# Substitutions in a minibinder against a C2H2-type domain-containing protein

The target was a C2H2-type domain-containing protein from Nitrospirota.

Target sequence: MTQIIRSGAFLQQCWSVHPLCVQIKRMAGDRTLVLICTSCKSAHHLALGMVTPQESAAQAPTGSAAGGAADRGAALLTDCVARHQAALTLRDMDVFQDLVRFRCAECRRHYEVTVSSFETHQR

Starting binder sequence: NELVELSAFWMRFIDEFIGQMKRIVERKKRRNPAYARAERLIEEYERAPAREKLALFERVERELKRLMRAERG

Predicted starting complex, target first:
């Protein structure tokens, strides 16, 4: 029996309480990033909006990227998920702003991601 | 009934998160009466039985985000 919860607050709680149990699992074909929590036995589906790659965590995004830059960011994140899944970790999130940040230790790149919708699937 | 017991952790969490949203609404409604709707949803959440609380939690969060987004433009 699976509950579907339409809130990012549940991912935030999983990450806050057991961050090592939160793992990036895969990218779905409609630009949905899937994370799992092995402690809560939950899957967190993030429908991606804008993906902004950054080489430094301290560098604030300007927000004025060209349209091609947004497509490039999503492609880079998808590639990291496919090639460096274990090196990709959740670094920050703000549920009220629908923002999530990831870091890939292999690429040494951060991704700031806007999330258009969250779904938590609780088994 | 089984899911309610297995979700005790999540029930405590959504109560805590409602508390956070309630504090935001109390601050915001002093300058923006549109937040009164979010306050009424929170009150409905507080008096609802456990089986209804998740759906009400989602409604509160959605309304608060809508209001906060409207303020940003």
């Amino acid at each position: 029996m699976t509950q579907i919860i339409r809130s990012g607050a549940f991912l935030q709680q999983c990450w806050s309480v057991h961050p090592l149990c939160v793992q990036i699992k895969r990218m779905a074909g409609d630009r949905t990033l899937v994370l799992i929590c092995t402690s809560c036995k939950s899957a967190h589906h993030l429908a991606l909006g804008m993906v902004t790659p950054q080489e430094s965590a301290a560098q604030a995004p300007t927000g004025s990227a060209a349209g091609g830059a947004a497509d490039r960011g999503a492609a880079l994140l998808t590639d990291c998920v496919a090639r460096h899944q274990a090196a990709l970790t959740l670094r920050d999130m703000d549920v009220f702003q629908d923002l999530v940040r990831f870091r890939c230790a292999e690429c040494r790149r951060h991704y700031e991601v806007t999330v258009s919708s969250f779904e938590t699937h609780q088994r | 009934n089984e899911l309610v017991e297995l979700s005790a952790f999540w029930m405590r969490f959504i109560d805590e998160f409602i508390g956070q949203m309630k504090r935001i609404v109390e601050r915001k409604k002093r300058r923006n009466p549109a937040y009164a709707r979010a306050e009424r949803l929170i009150e409905e959440y507080e008096r609802a039985p456990a089986r209804e609380k998740l759906a009400l939690f989602e409604r509160v969060e959605r309304e608060l985000k809508r209001l906060m987004r409207a303020e940003r433009g």

All structures and binding outcomes described here were predicted by computation rather than measured.

## Variant 1

The predicted outcome of F9Y with L54E for engagement of the target was a loss. In binder helix 1, Tyr9 rested against target Cys40, which Phe9 had only grazed. In helix 3, Leu54 had packed against target Ile5, whereas Glu54 hydrogen-bonded to target Gln3. Binder Trp10 also shifted, and binder Phe57 left target Phe10. Lost nonpolar packing may have outweighed the new bond. The starting design remained the incumbent, the best so far and the basis for the next variant.

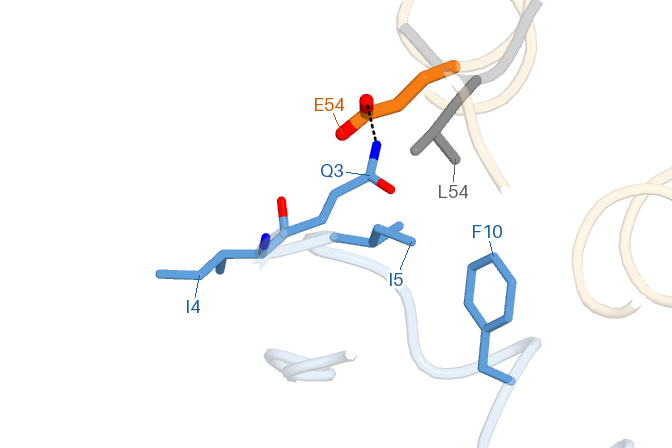
L54E near target Gln3, Ile5 and Phe10, with the old side chain gray, the new one orange and target residues blue. These views use one predicted model apiece and draw its polar contacts as dashes; the description keeps to bonds found in a majority of the models.

## Variant 2

The short version for S7L, F13Y, I24V and K65L: much worse predicted binding. In the incumbent binder, Ser7 made no stable contact, Phe13 lay against target Ala9, Phe10 and Gln13, and Ile24 met target Phe96. Binder Lys65 bonded to the backbone of target Val95 and paired with target Asp98, which a leucine side chain cannot do. The variant could not be placed reliably, leaving the cause uncertain, and was dropped.

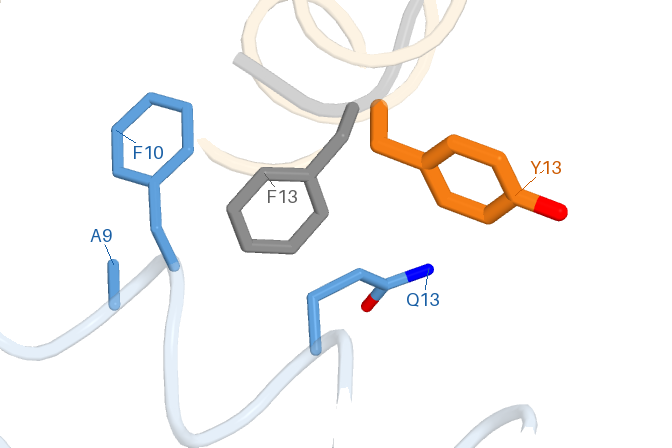
F13Y near target Ala9, Phe10 and Gln13, with the variant laid onto the incumbent's pose.

## Variant 3

In the F13E and E61M variant, modelled recognition of the target was poorer. Binder Glu13 kept only target Phe10 among the old ring's partners. In helix 3, Met61 traded the hydrogen bond from Glu61 to target Ser7 for packing against target Ala9, Val95 and Phe96. Losing that bond, or placing a charge beside an aromatic ring, could explain the decline. Neither substitution was kept.

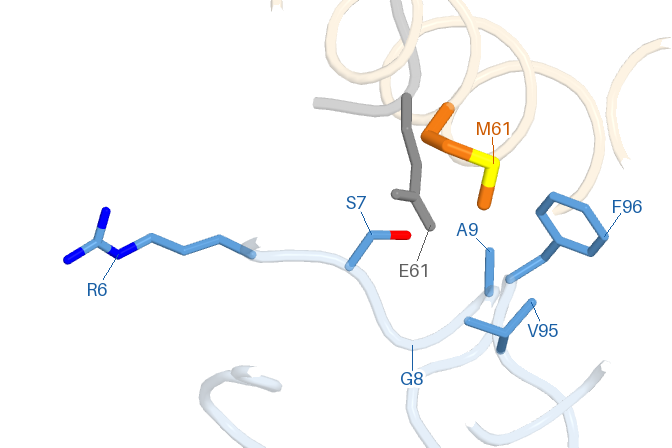
E61M near target Ser7, Ala9, Val95 and Phe96.

## Variant 4

The outcome of F9Y, F17L, I24M and R72W was a loss in predicted engagement. Binder Phe17 had covered target Ala9, Val95 and Phe96, but Leu17 merely brushed the alanine, and binder Met24 lost the contact Ile24 had with target Phe96. Binder Tyr9 and Trp72 reached target Phe10 and Gln97, respectively, apparently without compensating for the thinner cover on this hydrophobic patch. The incumbent stood.

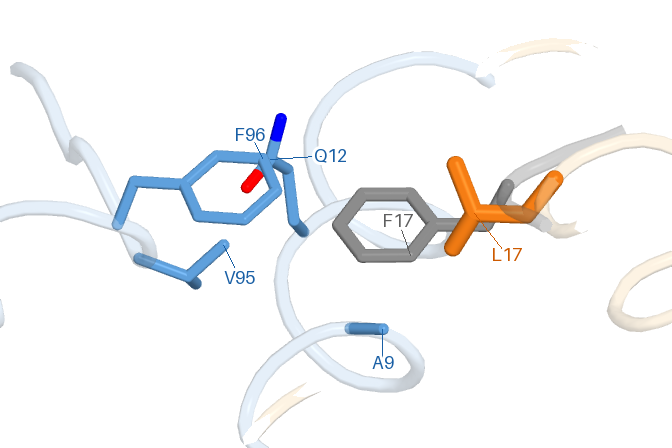
F17L near target Ala9, Gln12, Val95 and Phe96.

## Variant 5

In short, W10F with E61I was predicted to make binding much worse. Binder Trp10 had spanned target Phe10, Gln13, Cys14 and Cys40 and hydrogen-bonded to target Gln122, while binder Glu61 bonded to target Ser7. Neither new side chain could form such bonds, a plausible cause, although no dependable complex emerged to show it. Both were discarded.

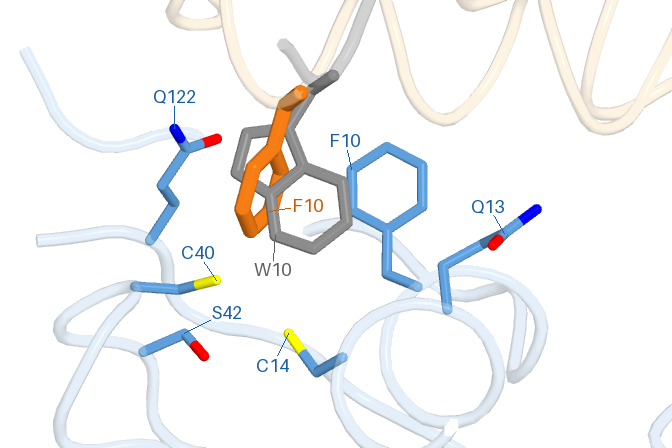
W10F near target Phe10, Gln13, Cys14, Cys40 and Gln122.

## Variant 6

In the S7L and E61T variant, predicted recognition was far poorer. The binder's placement was unresolved. Its loop residue Ser7 had no lasting target contact, so suspicion fell on Thr61, perhaps too short to reach the target's own Ser7. An effect of the leucine could not be excluded, and the starting design stayed.

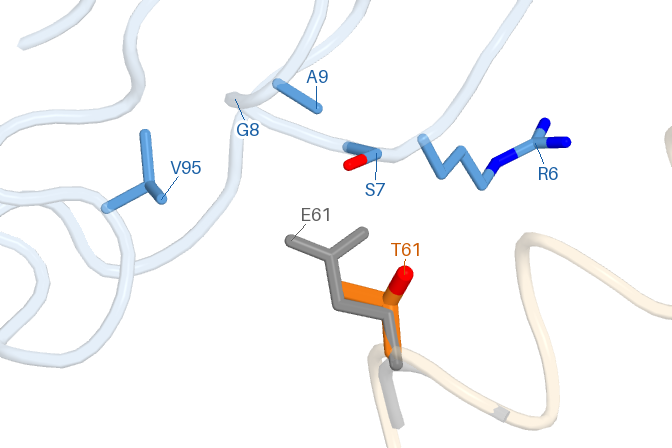
E61T near target Arg6, Ser7 and Val95.

## Variant 7

The outcome of L3H, V4I, R12E and V60A for predicted engagement was an improvement. None of these binder positions, in the opening loop and helices 1 and 3, touched the target steadily before or after, so their contacts did not explain the gain. Elsewhere, binder Gln20 met target Phe96, and binder Arg72 gained a hydrogen bond to target Gln97 and a salt bridge to target Asp98. Some packing by binder Phe57 and Lys65 disappeared, suggesting that the interface had resettled. This variant became the incumbent.

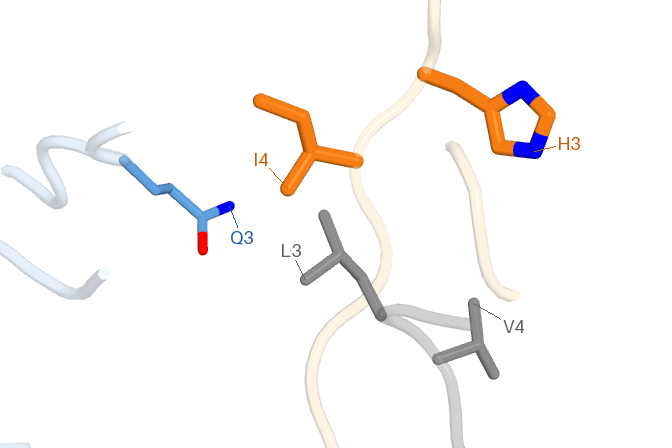
L3H and V4I near target Gln3, with the old binder laid onto the new pose.

## Variant 8

The short version for F13L with R69L: binding was predicted to be much weaker. Binder Leu13 kept target Gln13 but exchanged target Ala9 for Phe10. Binder Leu69 had no stable partner, whereas Arg69 had formed a salt bridge with target Asp98. Removing a positive charge beside that acid probably contributed, and binder Arg72 also lost its bond to target Gln97. The pair was rejected.

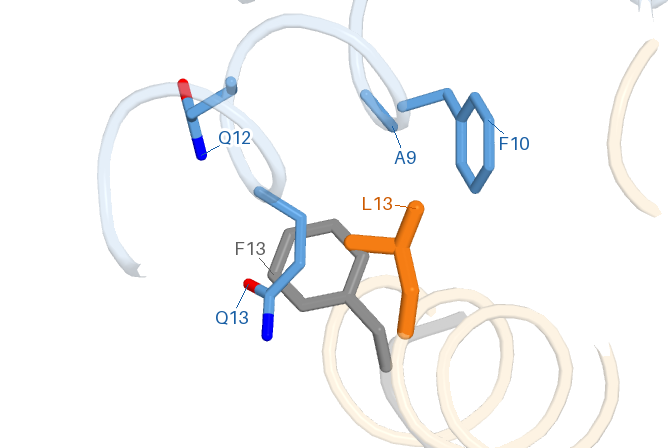
F13L near target Ala9, Phe10 and Gln13.

## Variant 9

With F17M and K65N, computed recognition was far poorer, and no trustworthy bound arrangement emerged. Flexible methionine replaced the binder ring that covered target Ala9, Val95 and Phe96, while short, neutral asparagine could not reproduce the salt bridge from binder Lys65 to target Asp98. Either might have been responsible, and neither was retained.

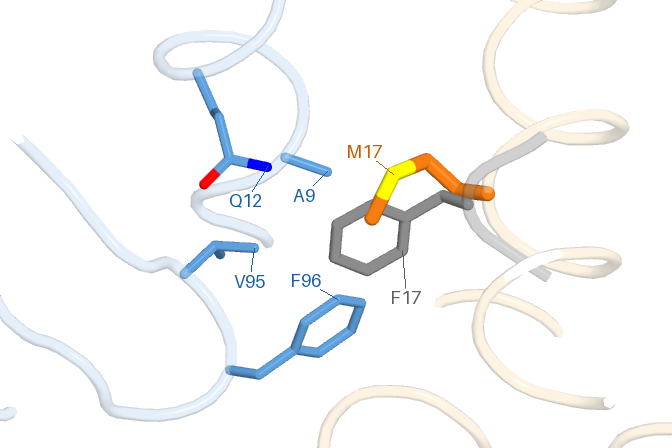
F17M near target Ala9, Val95 and Phe96.

## Variant 10

The outcome of E61Y with K65R was a large loss in predicted engagement. Binder Tyr61 lay against target Ser7 and Phe96 but hydrogen-bonded to the target's Val95 backbone instead of the serine. Binder Arg65 kept the salt bridge to target Asp98 while losing lysine's backbone bond. Preserving the charge at position 65 was apparently insufficient in this pairing, and the incumbent held.

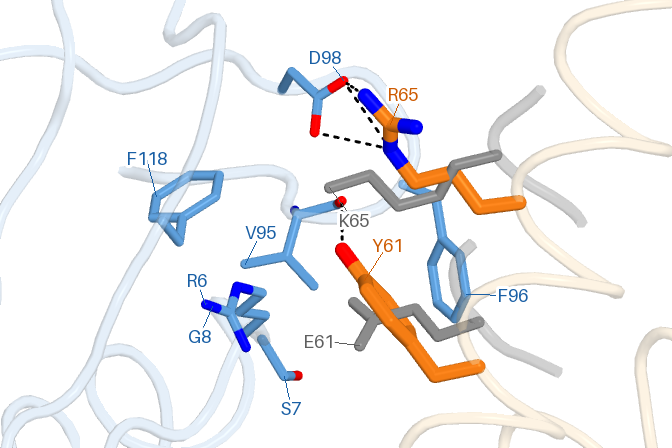
E61Y and K65R near target Ser7, Val95, Phe96 and Asp98.

## Variant 11

In brief, F13Y with E61L was expected to bind much worse. Binder Tyr13 kept target Gln13 but lost Ala9, and binder Leu61 left target Ser7 for Phe96. Binder Arg72 also lost its links to target Gln97 and Asp98. As in variant 3, nonpolar packing seemed a poor replacement for glutamate's hydrogen bond, though position 13 changed both times. The variant was set aside.

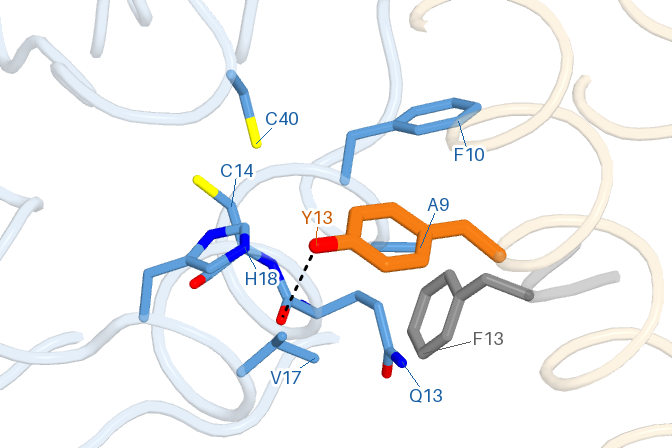
F13Y near target Ala9, Phe10 and Gln13.

## Variant 12

In the E2D and K65H variant, predicted recognition was far poorer. Binder loop position 2 had no stable target contact in either form. Binder His65 kept the bond to the target's Val95 backbone and touched Phe96, but offered target Asp98 a hydrogen bond in place of a salt bridge. Since histidine is mostly neutral, this suggested that the charge mattered. Neither substitution went forward.

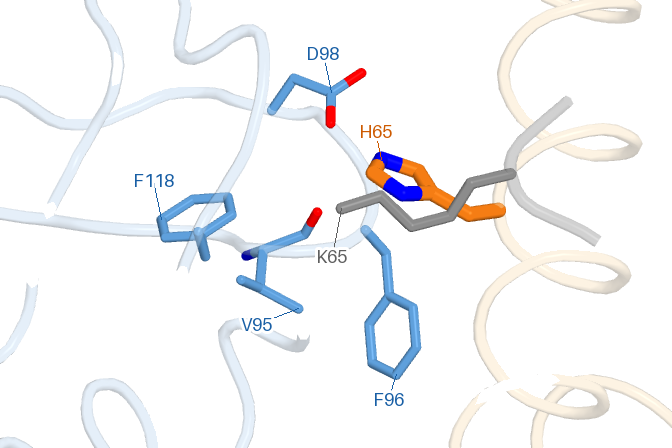
K65H near target Val95, Phe96 and Asp98.

## Variant 13

The modelled outcome of L54E, E58K, E61K and K65R was a large loss of engagement. In the incumbent, these helix 3 positions had met target Ile5, Arg6, Ser7, Val95 and Asp98. Reversing the charges of binder Glu58 and Glu61 may have repelled target Arg6 and disrupted hydrogen bonds, but the variant's position was too uncertain to tell. The incumbent was unchanged.

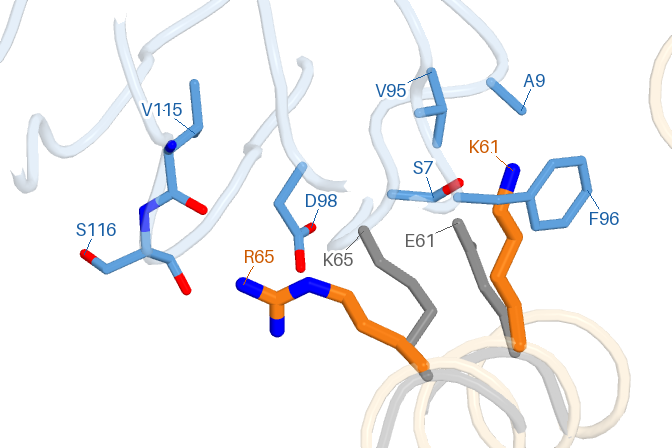
E61K and K65R near target Ser7, Val95 and Asp98, with the variant laid onto the incumbent's pose.

## Variant 14

The short version for F9H with E61S: much worse modelled binding. Binder Phe9 had packed against target Gln13 and Cys40, whereas the more polar His9 only skimmed target His18 and Cys40. Binder Ser61 lost target Ser7, presumably for lack of reach. Both sites gave up contact, so neither could be blamed alone, and the pair was dropped.

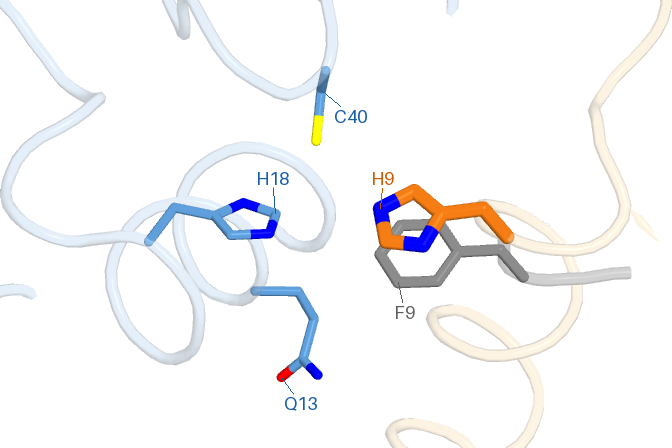
F9H near target Gln13, His18 and Cys40.

## Variant 15

In the W10Q and F13A variant, predicted recognition was far better. Binder Gln10 gave up tryptophan's packing against target Gln13, Cys14 and Cys40 but kept target Phe10. It also hydrogen-bonded to target Gln122, which Trp10 no longer did in the incumbent. Binder Ala13 touched target Phe10 and Gln13 instead of Ala9 and Gln13.

Meanwhile, binder Phe9 gained target Val17 and His18, and binder Phe17 gained target Gln12. Removing bulky rings about a turn apart may have let helix 1 settle closer, although the substitutions' separate effects were unknown. Both entered the incumbent.

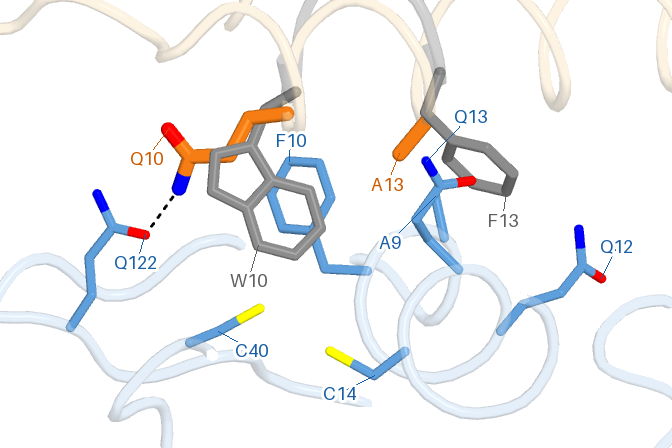
W10Q and F13A near target Ala9, Phe10, Gln13 and Gln122.

## Variant 16

The outcome of M11Q with E58L for predicted engagement was an improvement. Binder position 11 made no persistent target contact before or after. Binder Glu58 had rested against target Arg6 and bonded to its backbone, whereas Leu58 packed against target Ile5, which binder Leu54 released. Binder Phe9 also gained target Cys14. The hydrophobic match of leucine and isoleucine offered a plausible reason, though Gln11 could have helped indirectly. Both substitutions were kept.

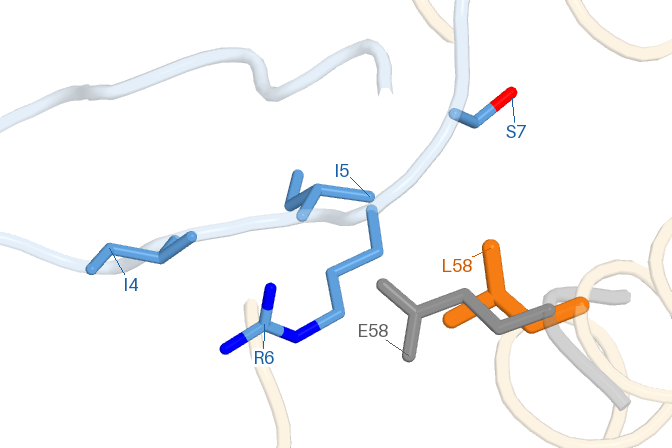
E58L near target Ile5, Arg6 and Ser7.

## The final design and what the target wants

Variant 16 was the best overall, with predicted binding far better than that of the starting design and a confidently modelled interface. It carried L3H, V4I, W10Q, M11Q, R12E, F13A, E58L and V60A.

Final binder sequence: NEHIELSAFQQEAIDEFIGQMKRIVERKKRRNPAYARAERLIEEYERAPAREKLALFLRAERELKRLMRAERG

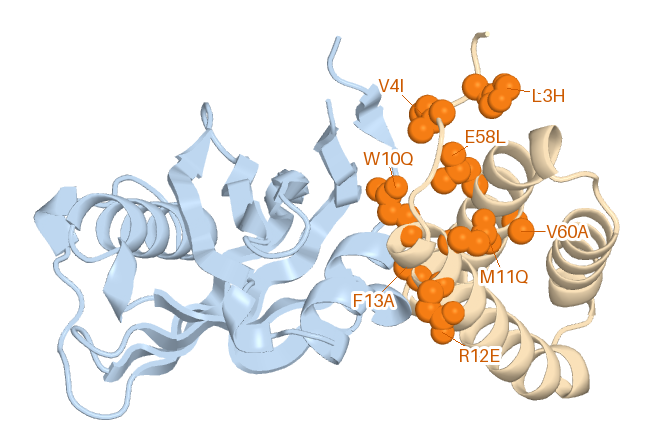
The final complex, with the target pale blue, the binder pale orange and side chains that differ from the start as orange spheres.

The predictions favored hydrophobic cover for target Phe96, supplied by binder Phe17, Met21, Ile24, Leu64 and Met68. Along the target helix bearing Phe10 and Gln13, they favored phenylalanines at binder positions 9 and 17, with a slimmer, hydrogen-bonding Gln10 and a small Ala13 between them. Nonpolar binder Ile4 and Leu58 covered target Ile5.

On helix 3, the predictions favored long, charged side chains: binder Glu61 for target Ser7, binder Lys65 for the target's Val95 backbone, and binder Lys65, Arg69 and Arg72 around target Asp98.

Every variant that replaced binder Glu61 or Lys65 was predicted to bind worse, making those the clearest changes to avoid. The predictions also disfavored variants that replaced binder Phe9, Phe17, Ile24 or Arg69, put glutamate at position 54, or put tyrosine, leucine or glutamate at position 13. Because substitutions always came in groups, each of these preferences remained an inference.